Target, an SprT-like domain-containing protein: MKEKSYNLFGSTWKIQFVDEVVGENDKWLFGETESPSRVITISTKKPDGSKLSKDEIELTVLHEIVHSIFQTGQYMSCDNDEPLVEWTARCLKALKEQHII

Starting minibinder, 94 residues: SEFKEKLKKVMKEEAPDDEKMQEFLASPYALGFMMTMKGTIMAMEDEEYDEELKEVVEETLEKVKEEFKEGNEFEEFLINFLESLLEEIERKLQ

In silico complex, binder last:
Amino acid sequence: MKEKSYNLFGSTWKIQFVDEVVGENDKWLFGETESPSRVITISTKKPDGSKLSKDEIELTVLHEIVHSIFQTGQYMSCDNDEPLVEWTARCLKALKEQHII
Amino acid sequence: SEFKEKLKKVMKEEAPDDEKMQEFLASPYALGFMMTMKGTIMAMEDEEYDEELKEVVEETLEKVKEEFKEGNEFEEFLINFLESLLEEIERKLQ
């Protein structure tokens, strides 16, 4: 999986892919958005060592990108609204699969 | 347009059965919000912007500015983000 970069409001964000994202208390995560450093980190493997599917990875990337947008715009109510973030990511993925974007 | 109708269909199909989400979908801003997110993803993947995206962004920006009230965080977020996106679109369409 290749590292990606994008610009948002004049700031550069990076997306990197690793085997497993481990958060606080050694909790495995699908992905993580770090606003101060502007880095998104995405898991490619589950804790049992099996690979995440391409679809699962793509959805997680979109989910974390949506977080970065809300965080950069300082709209904390939306950033804390996980159902809104997930809905947005699912819509974007569906649009991509239908070749609308 | 056919594009806008397809977008609205996806937004409705993927929406959770949640009162807050249904209120947002009924608002005048949901389409512009989703187009803003779409535009950001397209830029990340080096996809081409088109005139239809530009038109929706311009219409949404005008509408939000006309209805803007000082202190409304969501409208402030939308204005700032839509202005940045429009600048990027215009730069790429030159």

The site is largely helical and nonpolar. The binder's first three helices surround target Trp87, and helix 1 continues along target Cys91, Leu95 and Ile100. Binder helices 3 and 5 cover target Ile69 and Phe70, with helix 5 reaching the target loops that carry Phe9 and Tyr75. All structures and effects described here are a model's predictions, plausible but untested by experiment.

## Variant 1

Changing Val10 to Ile in helix 1 and Leu25 to Trp in helix 2 gives a predicted loss. Val10 originally rests against target Cys91 and Leu95, and Leu25 against target Trp87, but the variant cannot be placed reliably. Either larger side chain may crowd the interface.

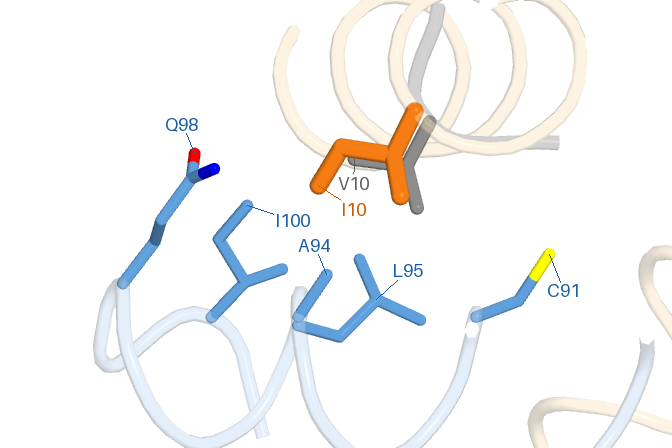
Val10 to Ile, with the old side chain gray, the new one orange, and target Cys91, Ala94, Leu95, Gln98 and Ile100 blue. The close-ups each come from a single predicted structure, whose polar contacts are dashed; a bond that most other predictions lack is treated as absent in the text.

## Variant 2

Val10 to Ala is predicted to impair binding. No dependable binding mode emerges, but alanine is probably too short to fill the space beside target Cys91 and Leu95.

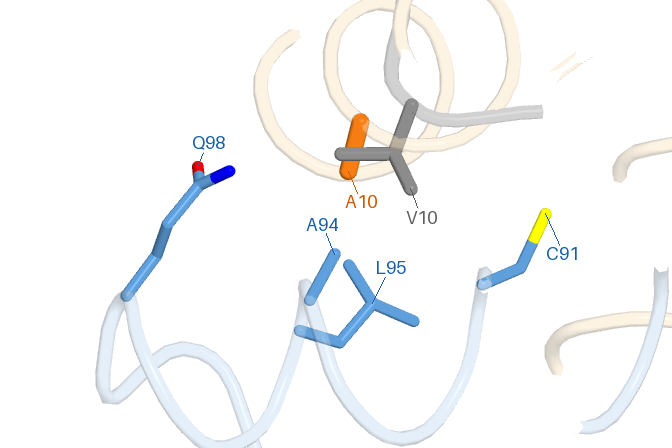
Val10 to Ala, beside target Cys91 and Leu95.

## Variant 3

With Phe3 to Leu in helix 1, the modelled interaction gets stronger, and this variant becomes the parent for further substitutions. Leucine only grazes target Ile100, which the ring lay against, and binder Pro16 and Met34 lose contact with target Trp87 and Thr88, respectively. These changes do not explain the gain.

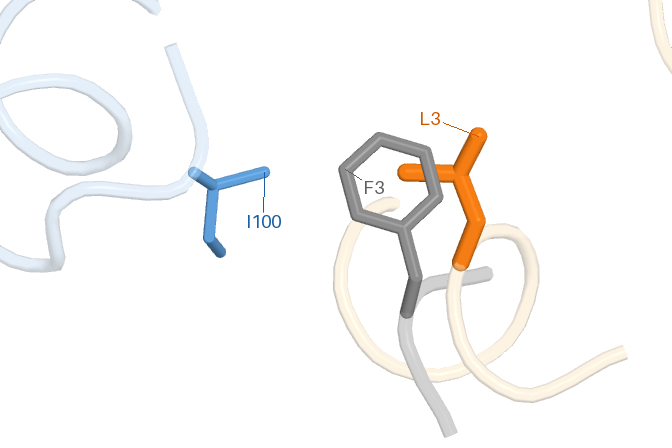
Phe3 to Leu, near target Ile100.

## Variant 4

Ser84 to Asn in helix 5 is predicted to be harmless, with no clear benefit. Its contact with target Phe9 fades while binder Met44 gains one with target Leu8, perhaps in compensation. The parent is retained.

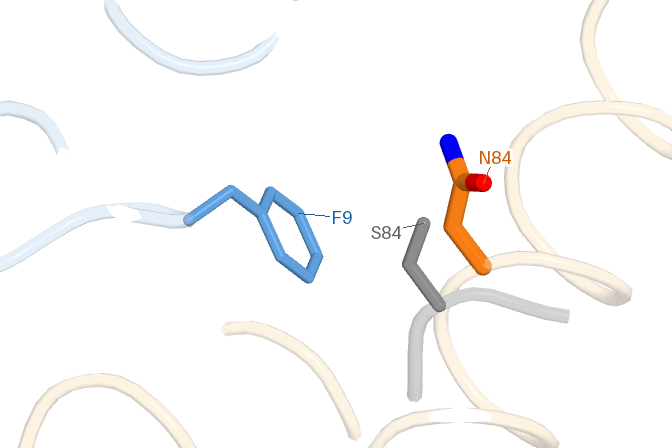
Ser84 to Asn, near target Phe9.

## Variant 5

Met11 to Gln in helix 1 brings a large predicted loss. Methionine lies against target Trp87 and hydrogen-bonds to it through the binder backbone, whereas the variant has no reliable placement. A polar amide probably covers the indole ring poorly.

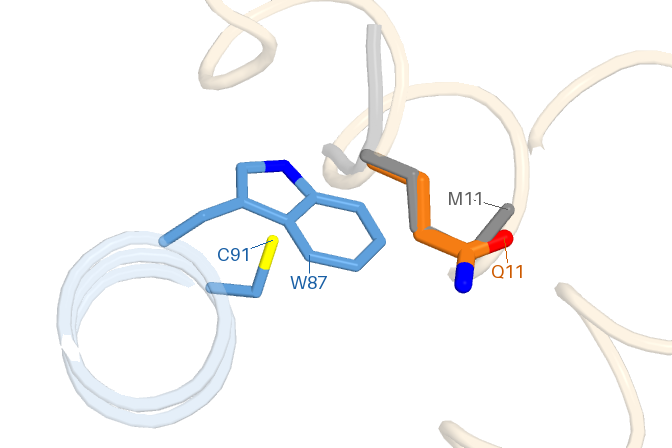
Met11 to Gln, with target Trp87 and Cys91.

## Variant 6

Met11 to Leu makes the design much less likely to bind, by the model, and leaves its position uncertain. Hydrophobicity alone therefore seems insufficient beside target Trp87, where methionine's reach and flexibility may matter.

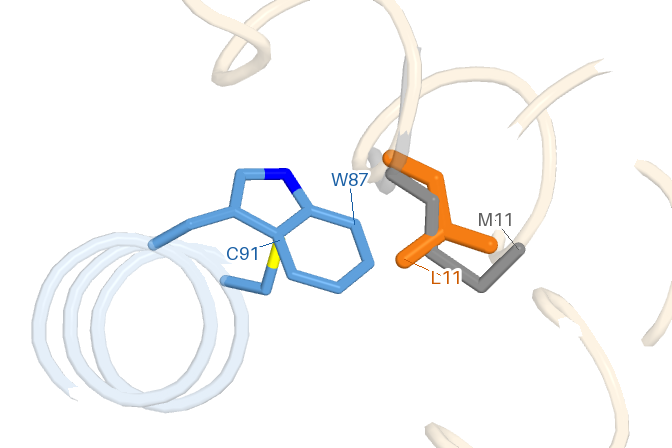
Met11 to Leu, with target Trp87 and Cys91.

## Variant 7

Lys92 to Gln, near the end of helix 5, gives a predicted gain and is carried forward. Neither side chain steadily touches the target. The effect may be indirect, since binder Glu73 now hydrogen-bonds to the backbone of target Ser77 and Cys78.

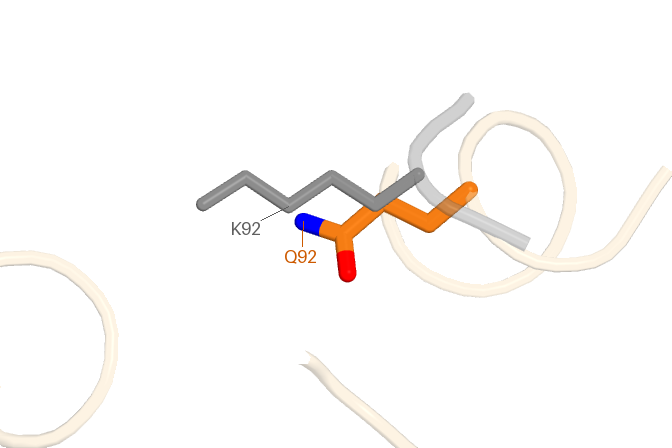
Lys92 to Gln, with no target residue close enough to draw.

## Variant 8

On reverting Leu3 to Phe, the modelled interaction gets much weaker, so leucine stays. The ring regains target Ile100 while binder Ile41 loses target Ile101, an exchange that hardly accounts for so large an effect.

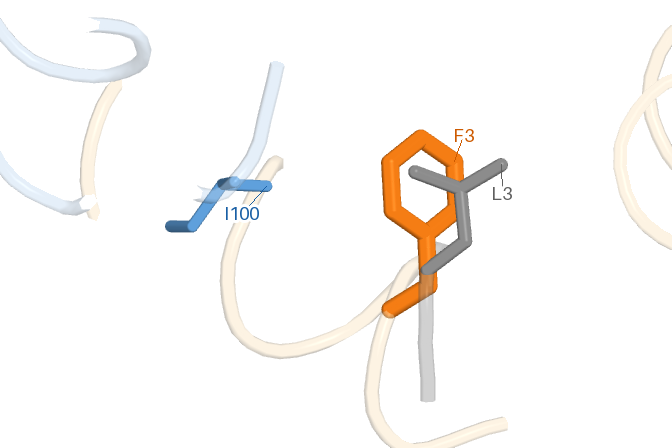
Leu3 to Phe, near target Ile100.

## Variant 9

Met21 to Ala in helix 2 is predicted to be very harmful. Methionine leans on target Trp87, whereas alanine makes no lasting contact, probably leaving part of the ring uncovered.

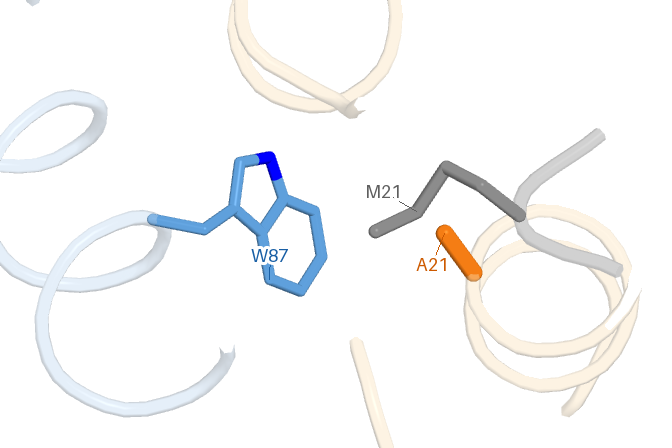
Met21 to Ala, beside target Trp87.

## Variant 10

Lys38 to Val in helix 3, with Phe77 to Gly and Ser84 to Asn in helix 5, is predicted to improve binding. All three enter the parent. Valine gives up lysine's hydrogen bond to the target Ile100 backbone and only brushes target Leu92, Leu95 and Ile101. Glycine removes a ring that sat against target Ile69, Phe70 and Tyr75. Asn84 hydrogen-bonds to the backbone of target Gly73, whereas serine had no steady partner.

The binder also shifts, bringing its Met37, Thr40 and Ile41 against target Val66, Phe9 and Ile69, respectively. This reseating may underlie the gain, but no single substitution can be credited.

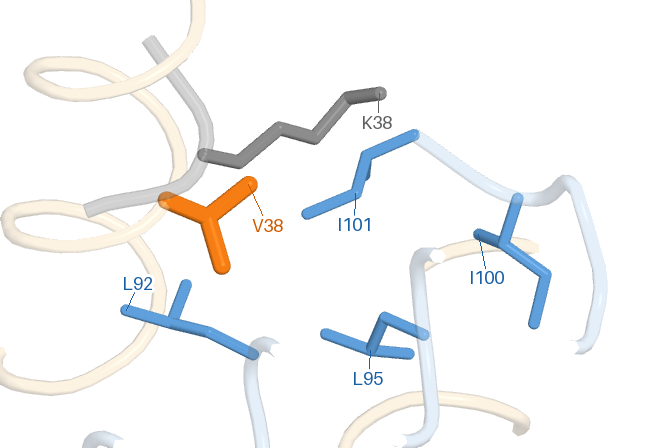
Lys38 to Val, among target Leu92, Leu95, Ile100 and Ile101.

## Variant 11

Pairing Phe33 to Met in helix 3 with Arg91 to Trp in helix 5 produces a predicted loss. Methionine keeps the contacts with target Phe70 and Trp87 but not Leu84, and tryptophan forfeits arginine's hydrogen bond to the target Phe9 backbone. Either could be responsible.

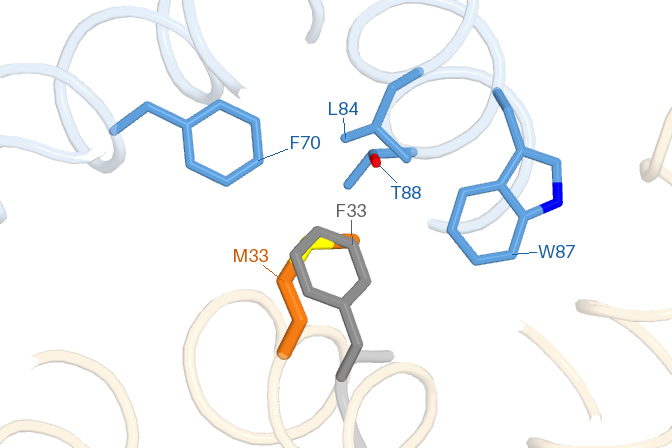
Phe33 to Met, among target Phe70, Leu84, Trp87 and Thr88.

## Variant 12

Val10 to Met is predicted to impair binding severely. The longer side chain keeps target Leu95 but trades Cys91 for Ala94, and binder helix 3 loses the contacts gained in variant 10 while forming others. Together with the alanine result, this suggests a space suited to valine's size.

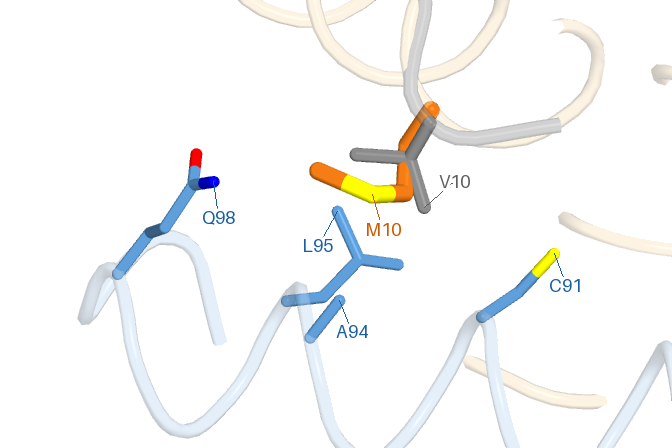
Val10 to Met, beside target Cys91, Ala94 and Leu95.

## Variant 13

With Met42 to Pro and Glu45 to Gly in helix 3, plus Phe74 to Leu in helix 5, the modelled interaction gets far weaker. Position 42 loses a glancing contact with target Ile101, and position 45 its salt bridge to target Lys96. Position 74 exchanges contact with target Leu84 for a backbone hydrogen bond to target Tyr75. Proline and glycine may also destabilize the helix, though the effects cannot be separated.

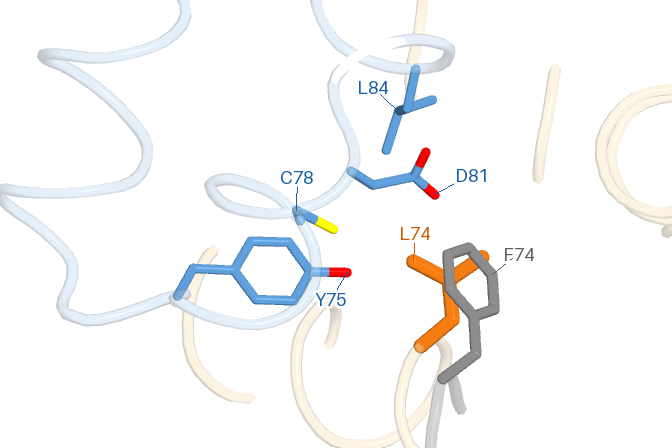
Phe74 to Leu, near target Tyr75, Cys78, Asp81 and Leu84.

## Variant 14

Met11 to Lys causes a large predicted loss, and no trustworthy arrangement of the complex is found. Lysine is long and flexible, but its charge is presumably costly to bury where methionine met target Trp87.

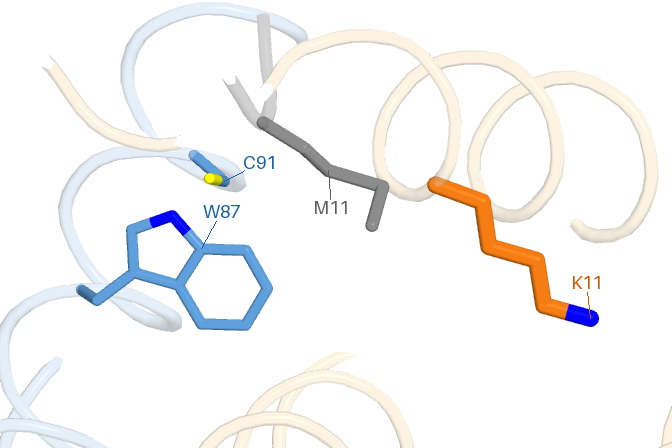
Met11 to Lys, laid onto the parent's pose beside target Trp87 and Cys91.

## Variant 15

Glu14 to Gln in helix 1, with Met34 to Asp and Met42 to Trp in helix 3, leaves the design far less likely to bind, by the model. In the parent, Glu14 meets target Arg90 and Cys91, Met34 meets target Trp87, Thr88 and Cys91, and Met42 skims target Ile101. The variant has no reliable placement. Burying a charged aspartate is a plausible cause, but it is not tested alone.

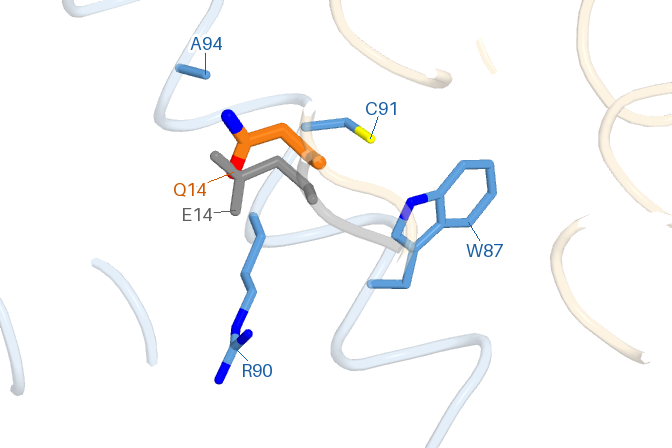
Glu14 to Gln, near target Trp87, Arg90, Cys91 and Ala94.

## Variant 16

Leu3 to Phe in helix 1 and Asp50 to Tyr in helix 4 are together predicted to be helpful, and both are kept. Phe3 again rests on target Ile100. Aspartate had no steady contact, but Tyr50 lies against target Phe9 and hydrogen-bonds to its backbone, as binder Tyr49 loses such a bond. Because Phe3 fared worse than leucine earlier, tyrosine may be the contributor, but the parent has since changed and neither substitution is isolated here.

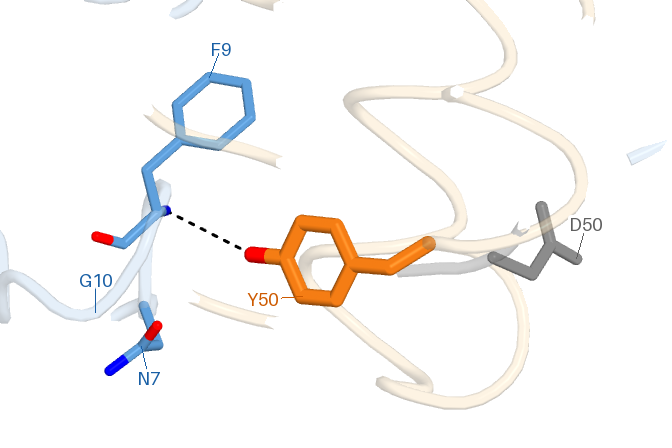
Asp50 to Tyr, beside target Asn7, Phe9 and Gly10.

## Variant 17

Gln92 to Met in helix 5 leaves predicted binding about the same and is not adopted. In this parent, glutamine touches target Phe9 and hydrogen-bonds to its backbone. Methionine lies against target Phe9 and Gly10, which may offset losing that bond.

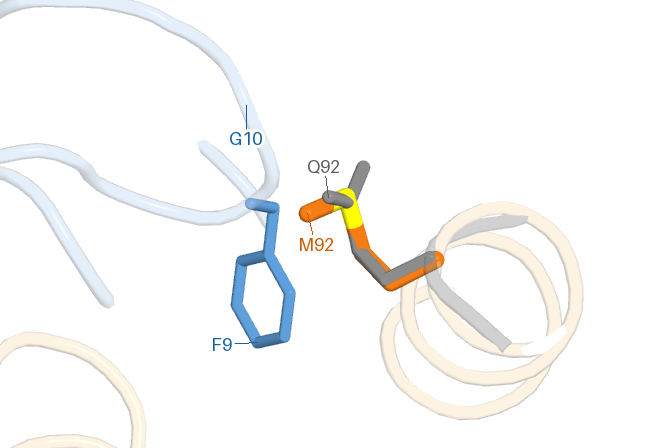
Gln92 to Met, beside target Phe9 and Gly10.

## Variant 18

Glu14 to Gln in helix 1 and Thr40 to Ile in helix 3 are jointly predicted to be harmless, and the parent stands. Position 14 still meets target Arg90, Cys91 and Ala94, and position 40 target Phe9 and Ile69. Similar side-chain shapes probably preserve the fit.

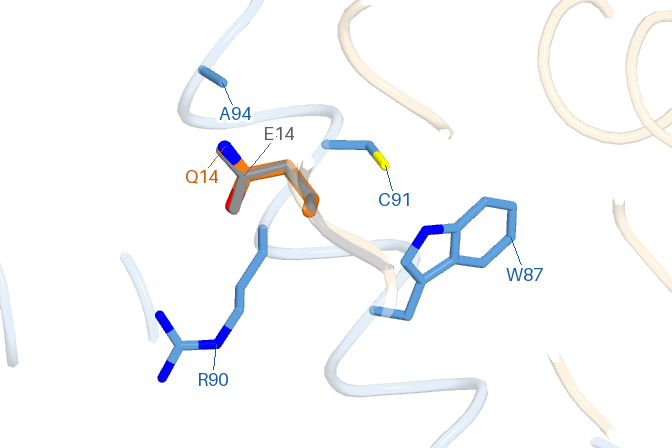
Glu14 to Gln, with target Arg90, Cys91 and Ala94.

## The resulting design

Variant 16 is the best overall, with a large predicted gain over the start. It carries Val38, Tyr50, Gly77, Asn84 and Gln92, while position 3 has returned to phenylalanine.

Final sequence: SEFKEKLKKVMKEEAPDDEKMQEFLASPYALGFMMTMVGTIMAMEDEEYYEELKEVVEETLEKVKEEFKEGNEFEEGLINFLENLLEEIERQLQ

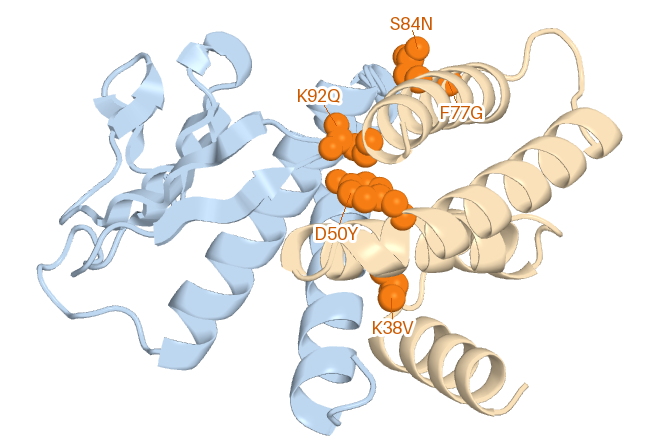
The final complex, with the target pale blue, the binder pale orange and side chains that differ from the start as orange spheres.

The predictions favor a nonpolar enclosure around target Trp87, built from binder Met11, Met21, Phe24, Leu25, Phe33 and Met34. The evidence is clearest for methionine at binder positions 11 and 21, and for a compact valine at position 10 against target Cys91 and Leu95. Binder Met37 and Phe81 cover target Ile69 and Phe70, and binder Glu45 pairs with target Lys96, although none is varied alone.

At the target loops, the favored design combines close contact with hydrogen bonds to the backbone: binder Tyr50 and Gln92 at target Phe9, and binder Asn84 at target Gly73. Binder positions 14, 40 and 92 appear to tolerate some change, and the preference at position 3 remains unsettled. The predictions argue against polar, charged or branched replacements for Met11, shortening Met21, and shrinking or lengthening Val10. Less certainly, they also disfavor a buried charge or helix-breaking residues in helix 3.